# Side-chain swaps on a nanobody against shikimate kinase

The target was bacterial shikimate kinase: MKRINIVGTSGSGKSTVGRTLATKLGYPYLEMDAMFWKPDWQESTDEEFFAKLEHQLLQETWVLDGNYHRTAPIKWANVDTVLWVDYSFTRTLYQAVKRAFLRSVSKQELWDKTGNVETFSKVFFSKDSIILWTLKTYKKNRIRYAEMINDPKYGHIKFVRIRSPKKAKQFVDGLRIPQGTS

The starting nanobody, numbered sequentially like the target: QVQLVESGGGLVQAGGSLRLSCAASGSDFFPIIEGWYRQAPGKERELVAAITFGGSTKYADSVKGRFTISRDNAKNTVYLQMNSLKPEDTAVYYCNFLLLKEVDGSLHDADYWGKGTPVTVSS

Predicted complex (target, then binder):
Amino acid sequence: MKRINIVGTSGSGKSTVGRTLATKLGYPYLEMDAMFWKPDWQESTDEEFFAKLEHQLLQETWVLDGNYHRTAPIKWANVDTVLWVDYSFTRTLYQAVKRAFLRSVSKQELWDKTGNVETFSKVFFSKDSIILWTLKTYKKNRIRYAEMINDPKYGHIKFVRIRSPKKAKQFVDGLRIPQGTS
Amino acid sequence: QVQLVESGGGLVQAGGSLRLSCAASGSDFFPIIEGWYRQAPGKERELVAAITFGGSTKYADSVKGRFTISRDNAKNTVYLQMNSLKPEDTAVYYCNFLLLKEVDGSLHDADYWGKGTPVTVSS
């Protein structure tokens, strides 16, 4: 296992798994978000983004963290393993929305920090519109990965779906550490 | 690409009213918290009003009862109705959207700011 792509929804614990794996294997940890996002949430063009990605992937070993599905012809050409961190989709989206809410609270001191979490939970679970948006996002991602896994041009890839933090720990703990010889 | 465009600022006499608007353009995002901030010359930027996606609101003490924040979900637009304006309300007003942004399978909790719209309240 030399070239690994970690995929999954942001805020799912994906980056924790990716960093732990890269440290254990002694591989470079490469963040696609750092290649894509410019300051103030400005987006790179595909030309800029793909060039950065191609350059970084010239290394013999790496752990690449990120989805960016349209990069698959580049990043999956020589990847040997894709880890899909697929915890509860609702939990993942809940935590992403919660982080945005808490960041606003912390930045502006809008509400008491202890009370804001309770208020947020009540609002999140009572709003049908965010639930609908969540379901659409989940369906898009699931269909996309199912199509990619079944594409014959990616038959060289070991695809591993990890459904819990416990399974993620078991996967990483079970790995043999490279010793600098094949 | 998300962009925020403010409008509705200007010069007004004390006791007057203004209505600020901030429209978000772009796709594949869900607003979480929208707000208005202001910065007067020589002062730090401060929160004026905020509204959550659930409709809960917060106001700075200095504007309570005079200012009202509202939103139009269909237009991704947030409004600030400013009544009974005082010279102390003179500042550049900035809108802020905290949102989820989806890019090609990735979700981000992103933070966008407008360029600001000046408000001057003369005595």
């Amino acid at each position: 296992m030399k070239r690994i792509n970690i995929v999954g929804t942001s805020g799912s614990g994906k980056s924790t798994v990716g960093r732990t794996l890269a440290t254990k294997l002694g591989y470079p940890y490469l963040e696609m978000d750092a290649m894509f996002w410019k300051p103030d949430w400005q987006e790179s063009t595909d030309e800029e983004f793909f060039a950065k990605l191609e350059h970084q992937l010239l290394q013999e070993t790496w752990v690449l963290d990120g989805n960016y599905h349209r990069t698959a012809p580049i990043k999956w050409a020589n990847v040997d393993t894709v880890l899909w961190v697929d915890y509860s989709f609702t939990r993942t989206l809940y935590q992403a929305v919660k982080r945005a809410f808490l960041r606003s609270v912390s930045k502006q001191e809008l509400w008491d920090k202890t009370g804001n979490v309770e208020t947020f939970s009540k609002v999140f679970f009572s709003k049908d519109s965010i639930i609908l948006w969540t379901l659409k996002t989940y369906k898009k991602n699931r269909i996309r990965y199912a199509e990619m896994i079944n594409d014959p041009k990616y038959g060289h890839i070991k695809f591993v779906r990890i459904r819990s933090p416990k399974k993620a720990k078991q996967f990483v703990d079970g790995l043999r550490i490279p010793q600098g010889t094949s | 690409q998300v962009q925020l465009v403010e409008s509705g600022g200007g010069l007004v006499q004390a006791g007057g009213s203004l209505r600020l608007s901030c429209a978000a353009s772009g796709s594949d995002f869900f607003p979480i918290i929208e707000g208005w901030y202001r910065q007067a010359p020589g002062k730090e930027r401060e929160l004026v009003a905020a509204i959550t996606f659930g409709g809960s609101t917060k106001y700075a003490d200095s504007v309570k009862g005079r200012f009202t924040i509202s939103r139009d979900n269909a237009k991704n637009t947030v409004y600030l109705q400013m009544n009974s304006l005082k010279p102390e309300d003179t500042a550049v007003y900035y809108c802020n959207f905290l949102l989820l942004k989806e890019v090609d399978g990735s979700l981000h909790d992103a933070d966008y700011w407008g360029k600001g719209t000046p408000v001057t309240v003369s005595s």

Every complex described here was modeled, and every binding outcome is a prediction from those models, not a measurement.

## CDR3 and its neighboring loops

The first mutant combined K58A in CDR2 with S106Y in CDR3. The binder's K58 had rested against the target's L110 and W111, while S106 hydrogen-bonded to the target's N67. Computed binding went down sharply, and the model could not place the nanobody reliably. Alanine may have given up useful contact, or tyrosine may have been too bulky.

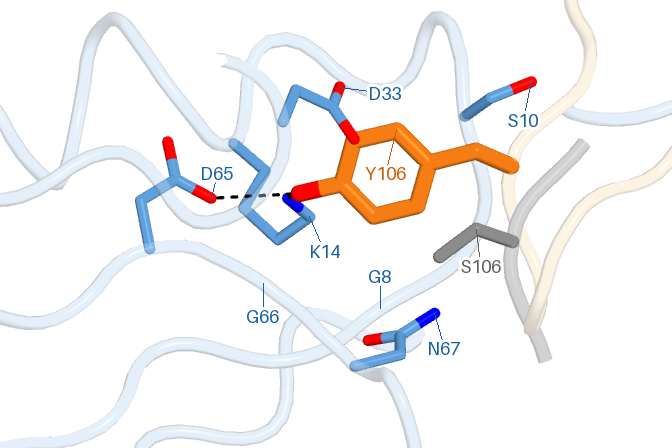
S106Y near the target's S10, D33 and N67, with the old side chain in gray, the new one in orange and target residues in blue. Here and below, any dashes link polar atoms that lie close in one sampled model; the text goes by what most predictions agree on, which may be fewer bonds.

Next came I33T in CDR1 with G105D in CDR3. I33 had touched the target's S104, and G105 had a backbone hydrogen bond to the target's N67. Predicted affinity rose, making this mutant the baseline. T33 stayed against S104, while D105 kept the backbone bond, reached the target's N141 and formed a salt bridge with its R144. An acid beside an arginine is an appealing explanation, though the two swaps were not tested separately.

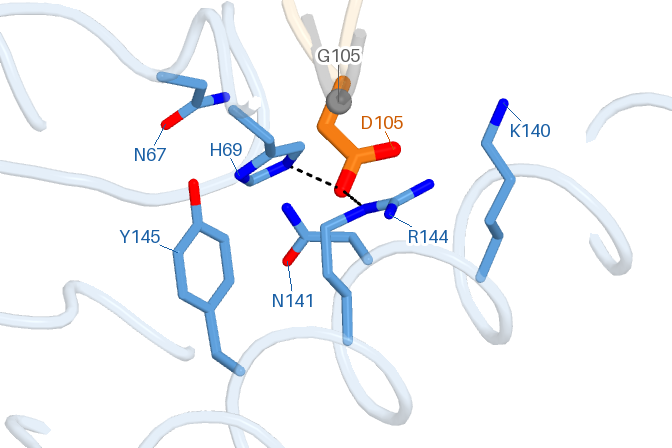
G105D among the target's N67, N141 and R144.

K58H was then paired with D111E. K58 had lain along the target's E109 and L110, hydrogen-bonding to the E109 backbone, and the binder's D111 only grazed the target's W41 and K107. Computed binding went down. H58 met L110, K113 and T114 but lost E109, while the longer E111 gained a salt bridge to K107. That new charge pair may not have made up for losing lysine's reach.

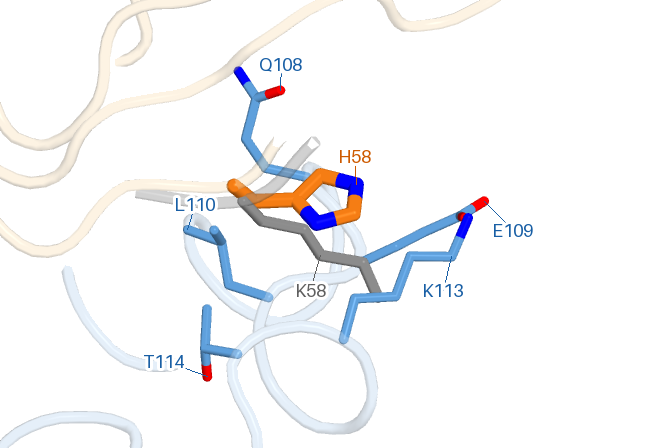
K58H beside the target's E109, L110, K113 and T114.

Another mutant carried L98P and D105T, both in CDR3. L98 had contacted the target's S104, K107 and Q108, and D105 held the salt bridge to R144. Predicted affinity fell steeply, with no dependable model of the complex. Proline restricts the backbone and threonine lacks aspartate's charge, so either could have been responsible.

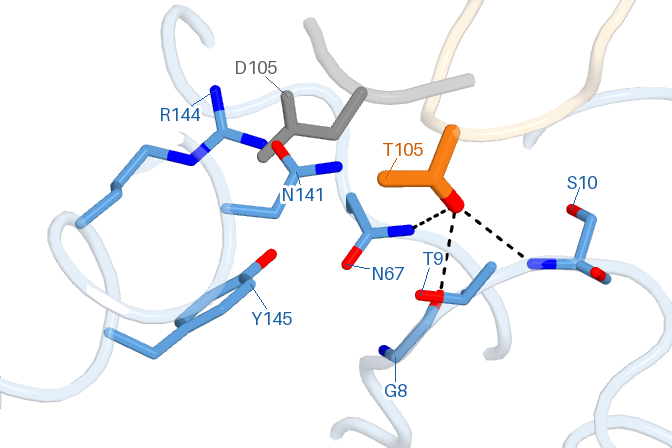
D105T near the target's N67, N141 and R144.

## The binder's face toward target Q108

N96F replaced an asparagine at the base of CDR3 that hydrogen-bonded to the target's Q108. Computed binding dropped a long way, and the nanobody's placement became uncertain. A phenyl ring cannot make that bond and probably needed more room than the site offered.

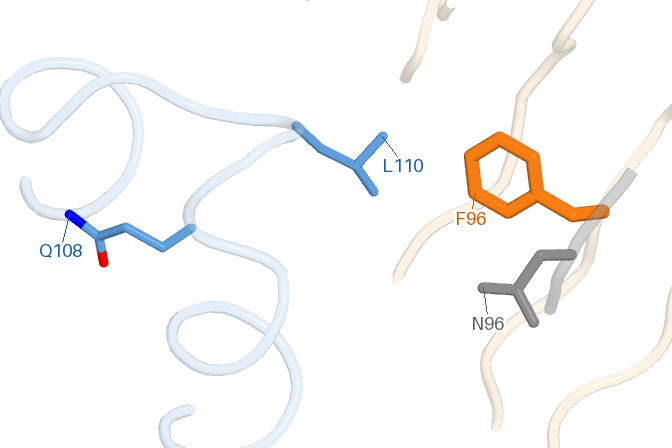
N96F beside the target's Q108 and L110.

G35V in CDR1 came with D105S. The binder's G35 had only brushed the target's Q108, whereas D105 was paired with R144. Predicted affinity fell. V35 made fuller contact with Q108, and S105 kept the backbone bond to N67 but offered R144 only a hydrogen bond. Giving up the charge may have been the cost, although valine could also have crowded its surroundings.

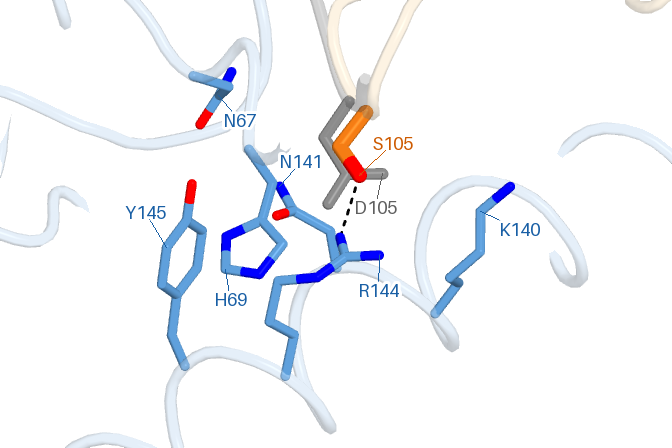
D105S with the target's N67, N141 and R144.

## The target's helices around F101 and W133

F53N changed a CDR2 ring that sat among the target's F101, V123, K127 and I130. Computed binding went far down, and the nanobody shifted. N53 left those partners and merely skimmed the target's S126. A small polar amide was probably a poor substitute for a ring covering a largely hydrophobic patch.

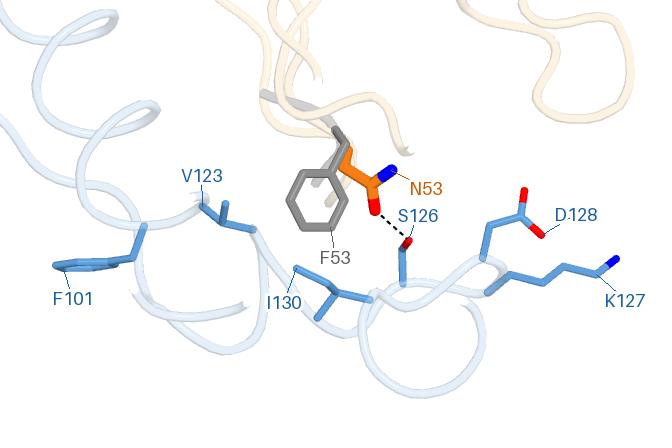
F53N near the target's F101, V123, S126 and I130.

L100I moved the branch point of a CDR3 side chain that touched the target's V97, A100 and W133. Predicted affinity fell. I100 retained V97 and W133 but lost A100. Since leucine and isoleucine are equally large and similarly greasy, shape was the likely difference.

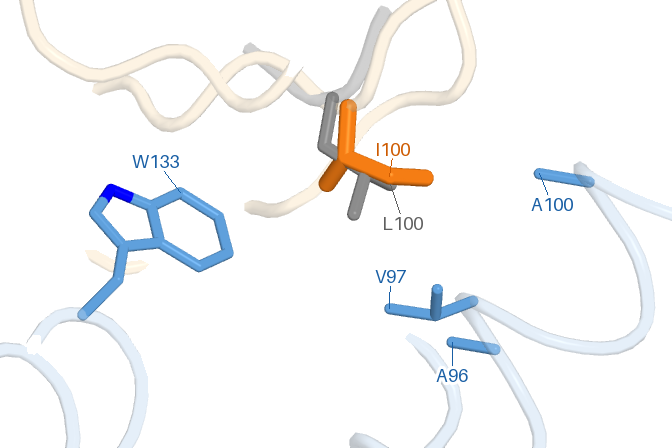
L100I against the target's V97, A100 and W133.

The next mutant restored isoleucine with T33I and added E102Y in CDR3. T33 had touched the target's S104, and E102 formed a salt bridge with its K140. Computed binding went down. I33 now met the target's F101, while Y102 lay against W133, T134 and T137 and hydrogen-bonded to the T134 backbone. The new contacts may have been worth less than the lost charge pair, but the reversion could also have mattered.

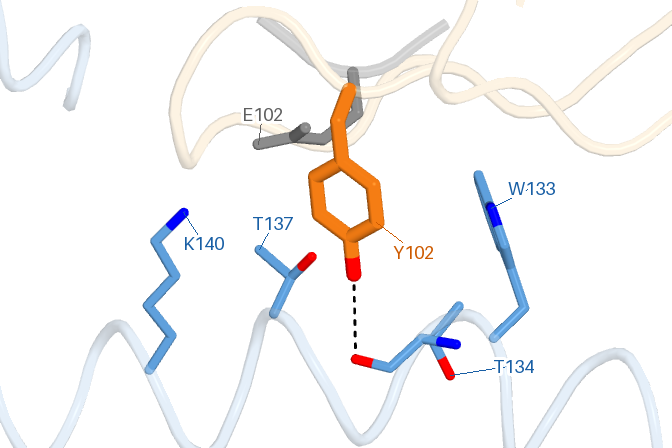
E102Y among the target's W133, T134, T137 and K140.

F30V shortened a CDR1 side chain that spanned the target's S129, I130 and W133. Predicted affinity fell heavily. Of those partners V30 kept only W133, and the nanobody moved on the target. The flat ring probably helped position the loop by covering a surface that valine could not.

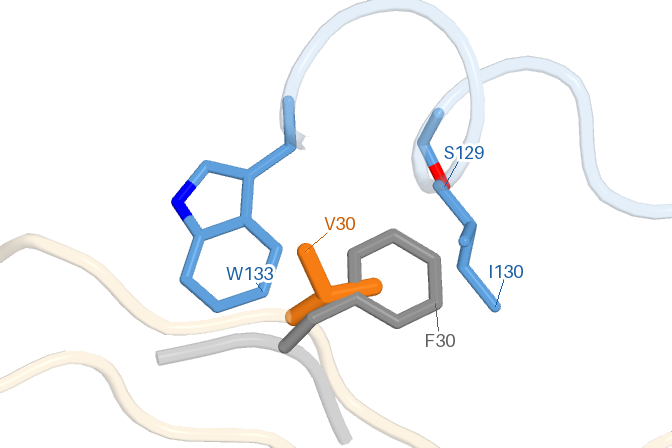
F30V beside the target's S129, I130 and W133.

## The middle and end of CDR3

S106L altered a serine that, in this baseline, lay against the target's Y68. Computed binding went down sharply, leaving no trustworthy arrangement of the two proteins. Together with the earlier mutant carrying tyrosine here, this suggested that position 106 had little tolerance for bulk.

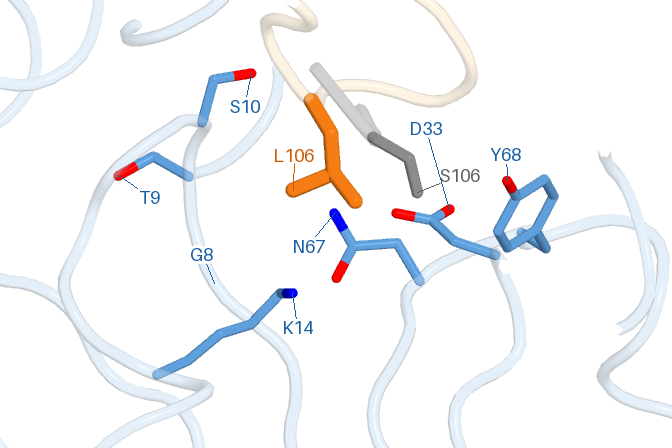
S106L near the target's S10, K14, N67 and Y68.

D109E lengthened a binder acid that touched the target's A100 and formed a salt bridge with R103. Predicted affinity held roughly steady, and the baseline was kept. E109 preserved both contacts and also bridged to the target's R99, while the binder's Y37 lost its hydrogen bond to the target's Q108. Either acid seemed to suit this basic patch, and the extra salt bridge brought no clear gain.

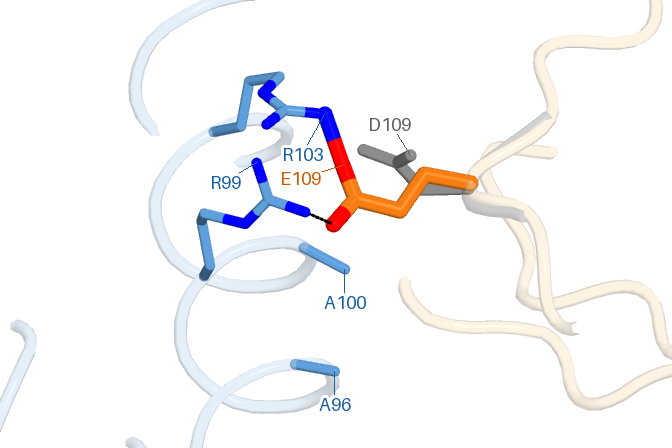
D109E with the target's R99, A100 and R103.

L107F put a ring in place of a leucine that contacted the target's W133 and hydrogen-bonded through its backbone to S10. Computed binding went up, and this mutant became the baseline. F107 gave up the S10 bond but nestled among the target's F89, T92, L93, A96 and W133, probably filling a hydrophobic pocket that leucine had left partly empty.

The nanobody also shifted, so the benefit may not have been purely local. Its D28 gained a salt bridge to the target's K140, T33 hydrogen-bonded to S104, and D105 settled against the target's G8–S10 loop. The binder's Q1 let go of the target's W41–E43 stretch.

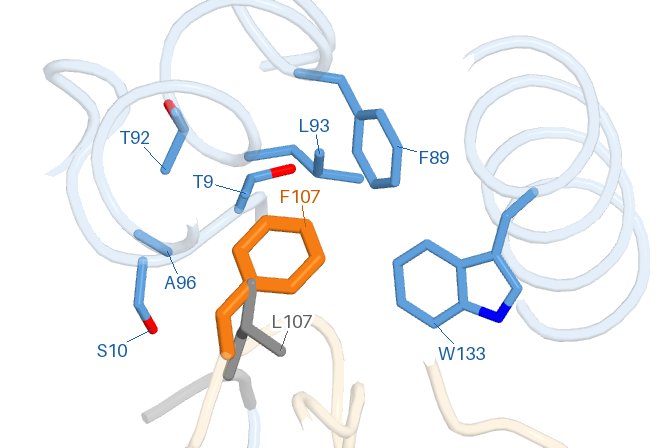
L107F among the target's F89, T92, L93, A96 and W133.

## CDR1, CDR2 and CDR3 around the target's W133

F30W was combined with G54F in CDR2. F30 had covered the target's S129, I130 and W133, and G54 made a backbone hydrogen bond to its K127. Predicted affinity fell a long way. W30 touched K127 and I130 but no longer S129 or W133, while F54 traded the backbone bond for the target's F101, T119 and V123. The binder's D28 also lost its salt bridge. Either larger side chain could have displaced the loops.

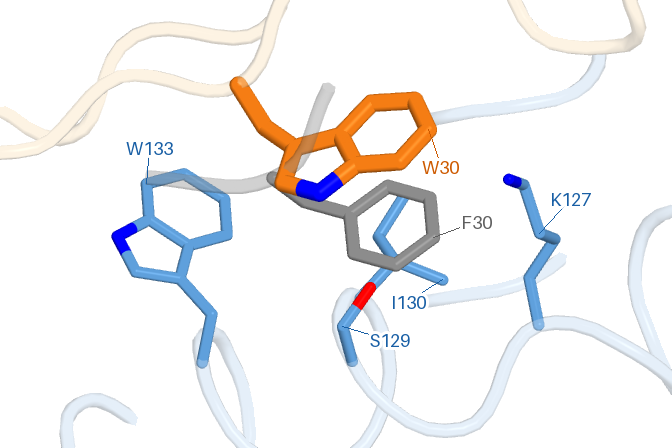
F30W near the target's K127, S129, I130 and W133.

D105G came together with F107I. D105 had hydrogen-bonded to the target's T9, S10, N141 and Y145, and F107 occupied the pocket beside W133. Computed binding went down, and the nanobody shifted again. G105 made only backbone bonds, to N67 and N141, while I107 regained the S10 bond and touched L93 and T137. Losing the polar network, the ring's fit or both could explain the decline.

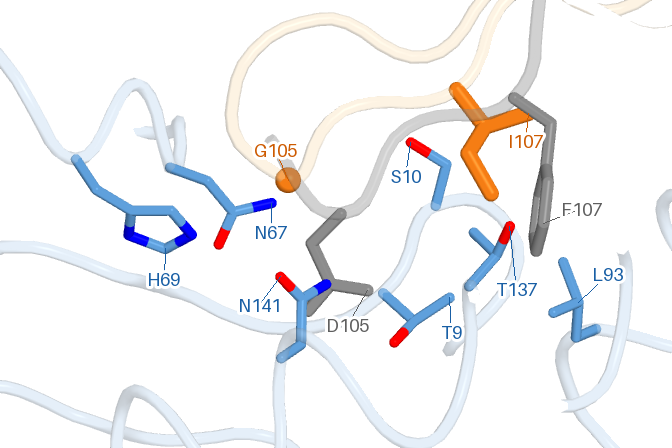
D105G and F107I near the target's T9, S10, N67, L93, T137 and N141.

## What this target wants from a binder

The best design carried I33T, G105D and L107F. Its predicted affinity was far above the starting nanobody's, and its interface was modeled with confidence.

Its sequence was: QVQLVESGGGLVQAGGSLRLSCAASGSDFFPITEGWYRQAPGKERELVAAITFGGSTKYADSVKGRFTISRDNAKNTVYLQMNSLKPEDTAVYYCNFLLLKEVDDSFHDADYWGKGTPVTVSS

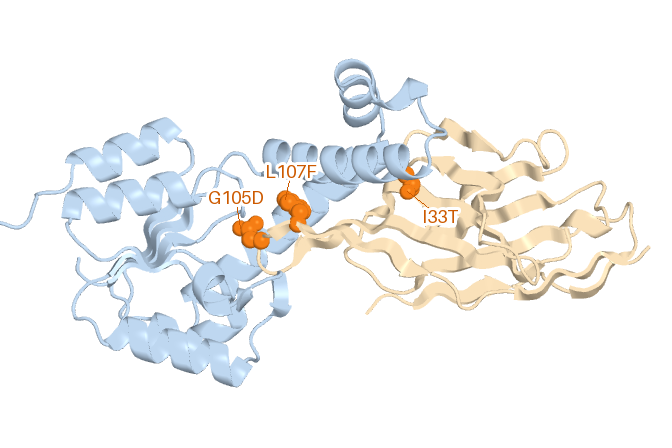
The final complex, with the target in pale blue, the binder in pale orange and side chains that differ from the start as orange spheres.

The predictions favor hydrophobic side chains of the right shape against the target's helices. Single swaps supported phenylalanine at binder position 30 over the target's S129, I130 and W133, at 53 among F101, V123 and I130, and at 107 in the pocket lined by F89, L93 and W133. At binder position 100, leucine was preferred to isoleucine.

Around these, the models favor polar partners. Binder position 109 accepted either acid opposite the target's R103. Aspartate at 105 reached the target's G8–S10 loop, N141 and Y145, glutamate at 102 paired with K140 and R144, threonine at 33 bonded to S104, and lysine at 58 lay against L110 and W111. Those four preferences are less certain because they came only from combined swaps.

The predictions argue against bulky replacements for the binder's N96 or S106 and against shrinking F30 or F53. Proline at 98, tryptophan at 30 and phenylalanine at 54 also deserve caution, though none was tested alone. New contacts often came without better computed binding, so each is best weighed against what the swap gave up.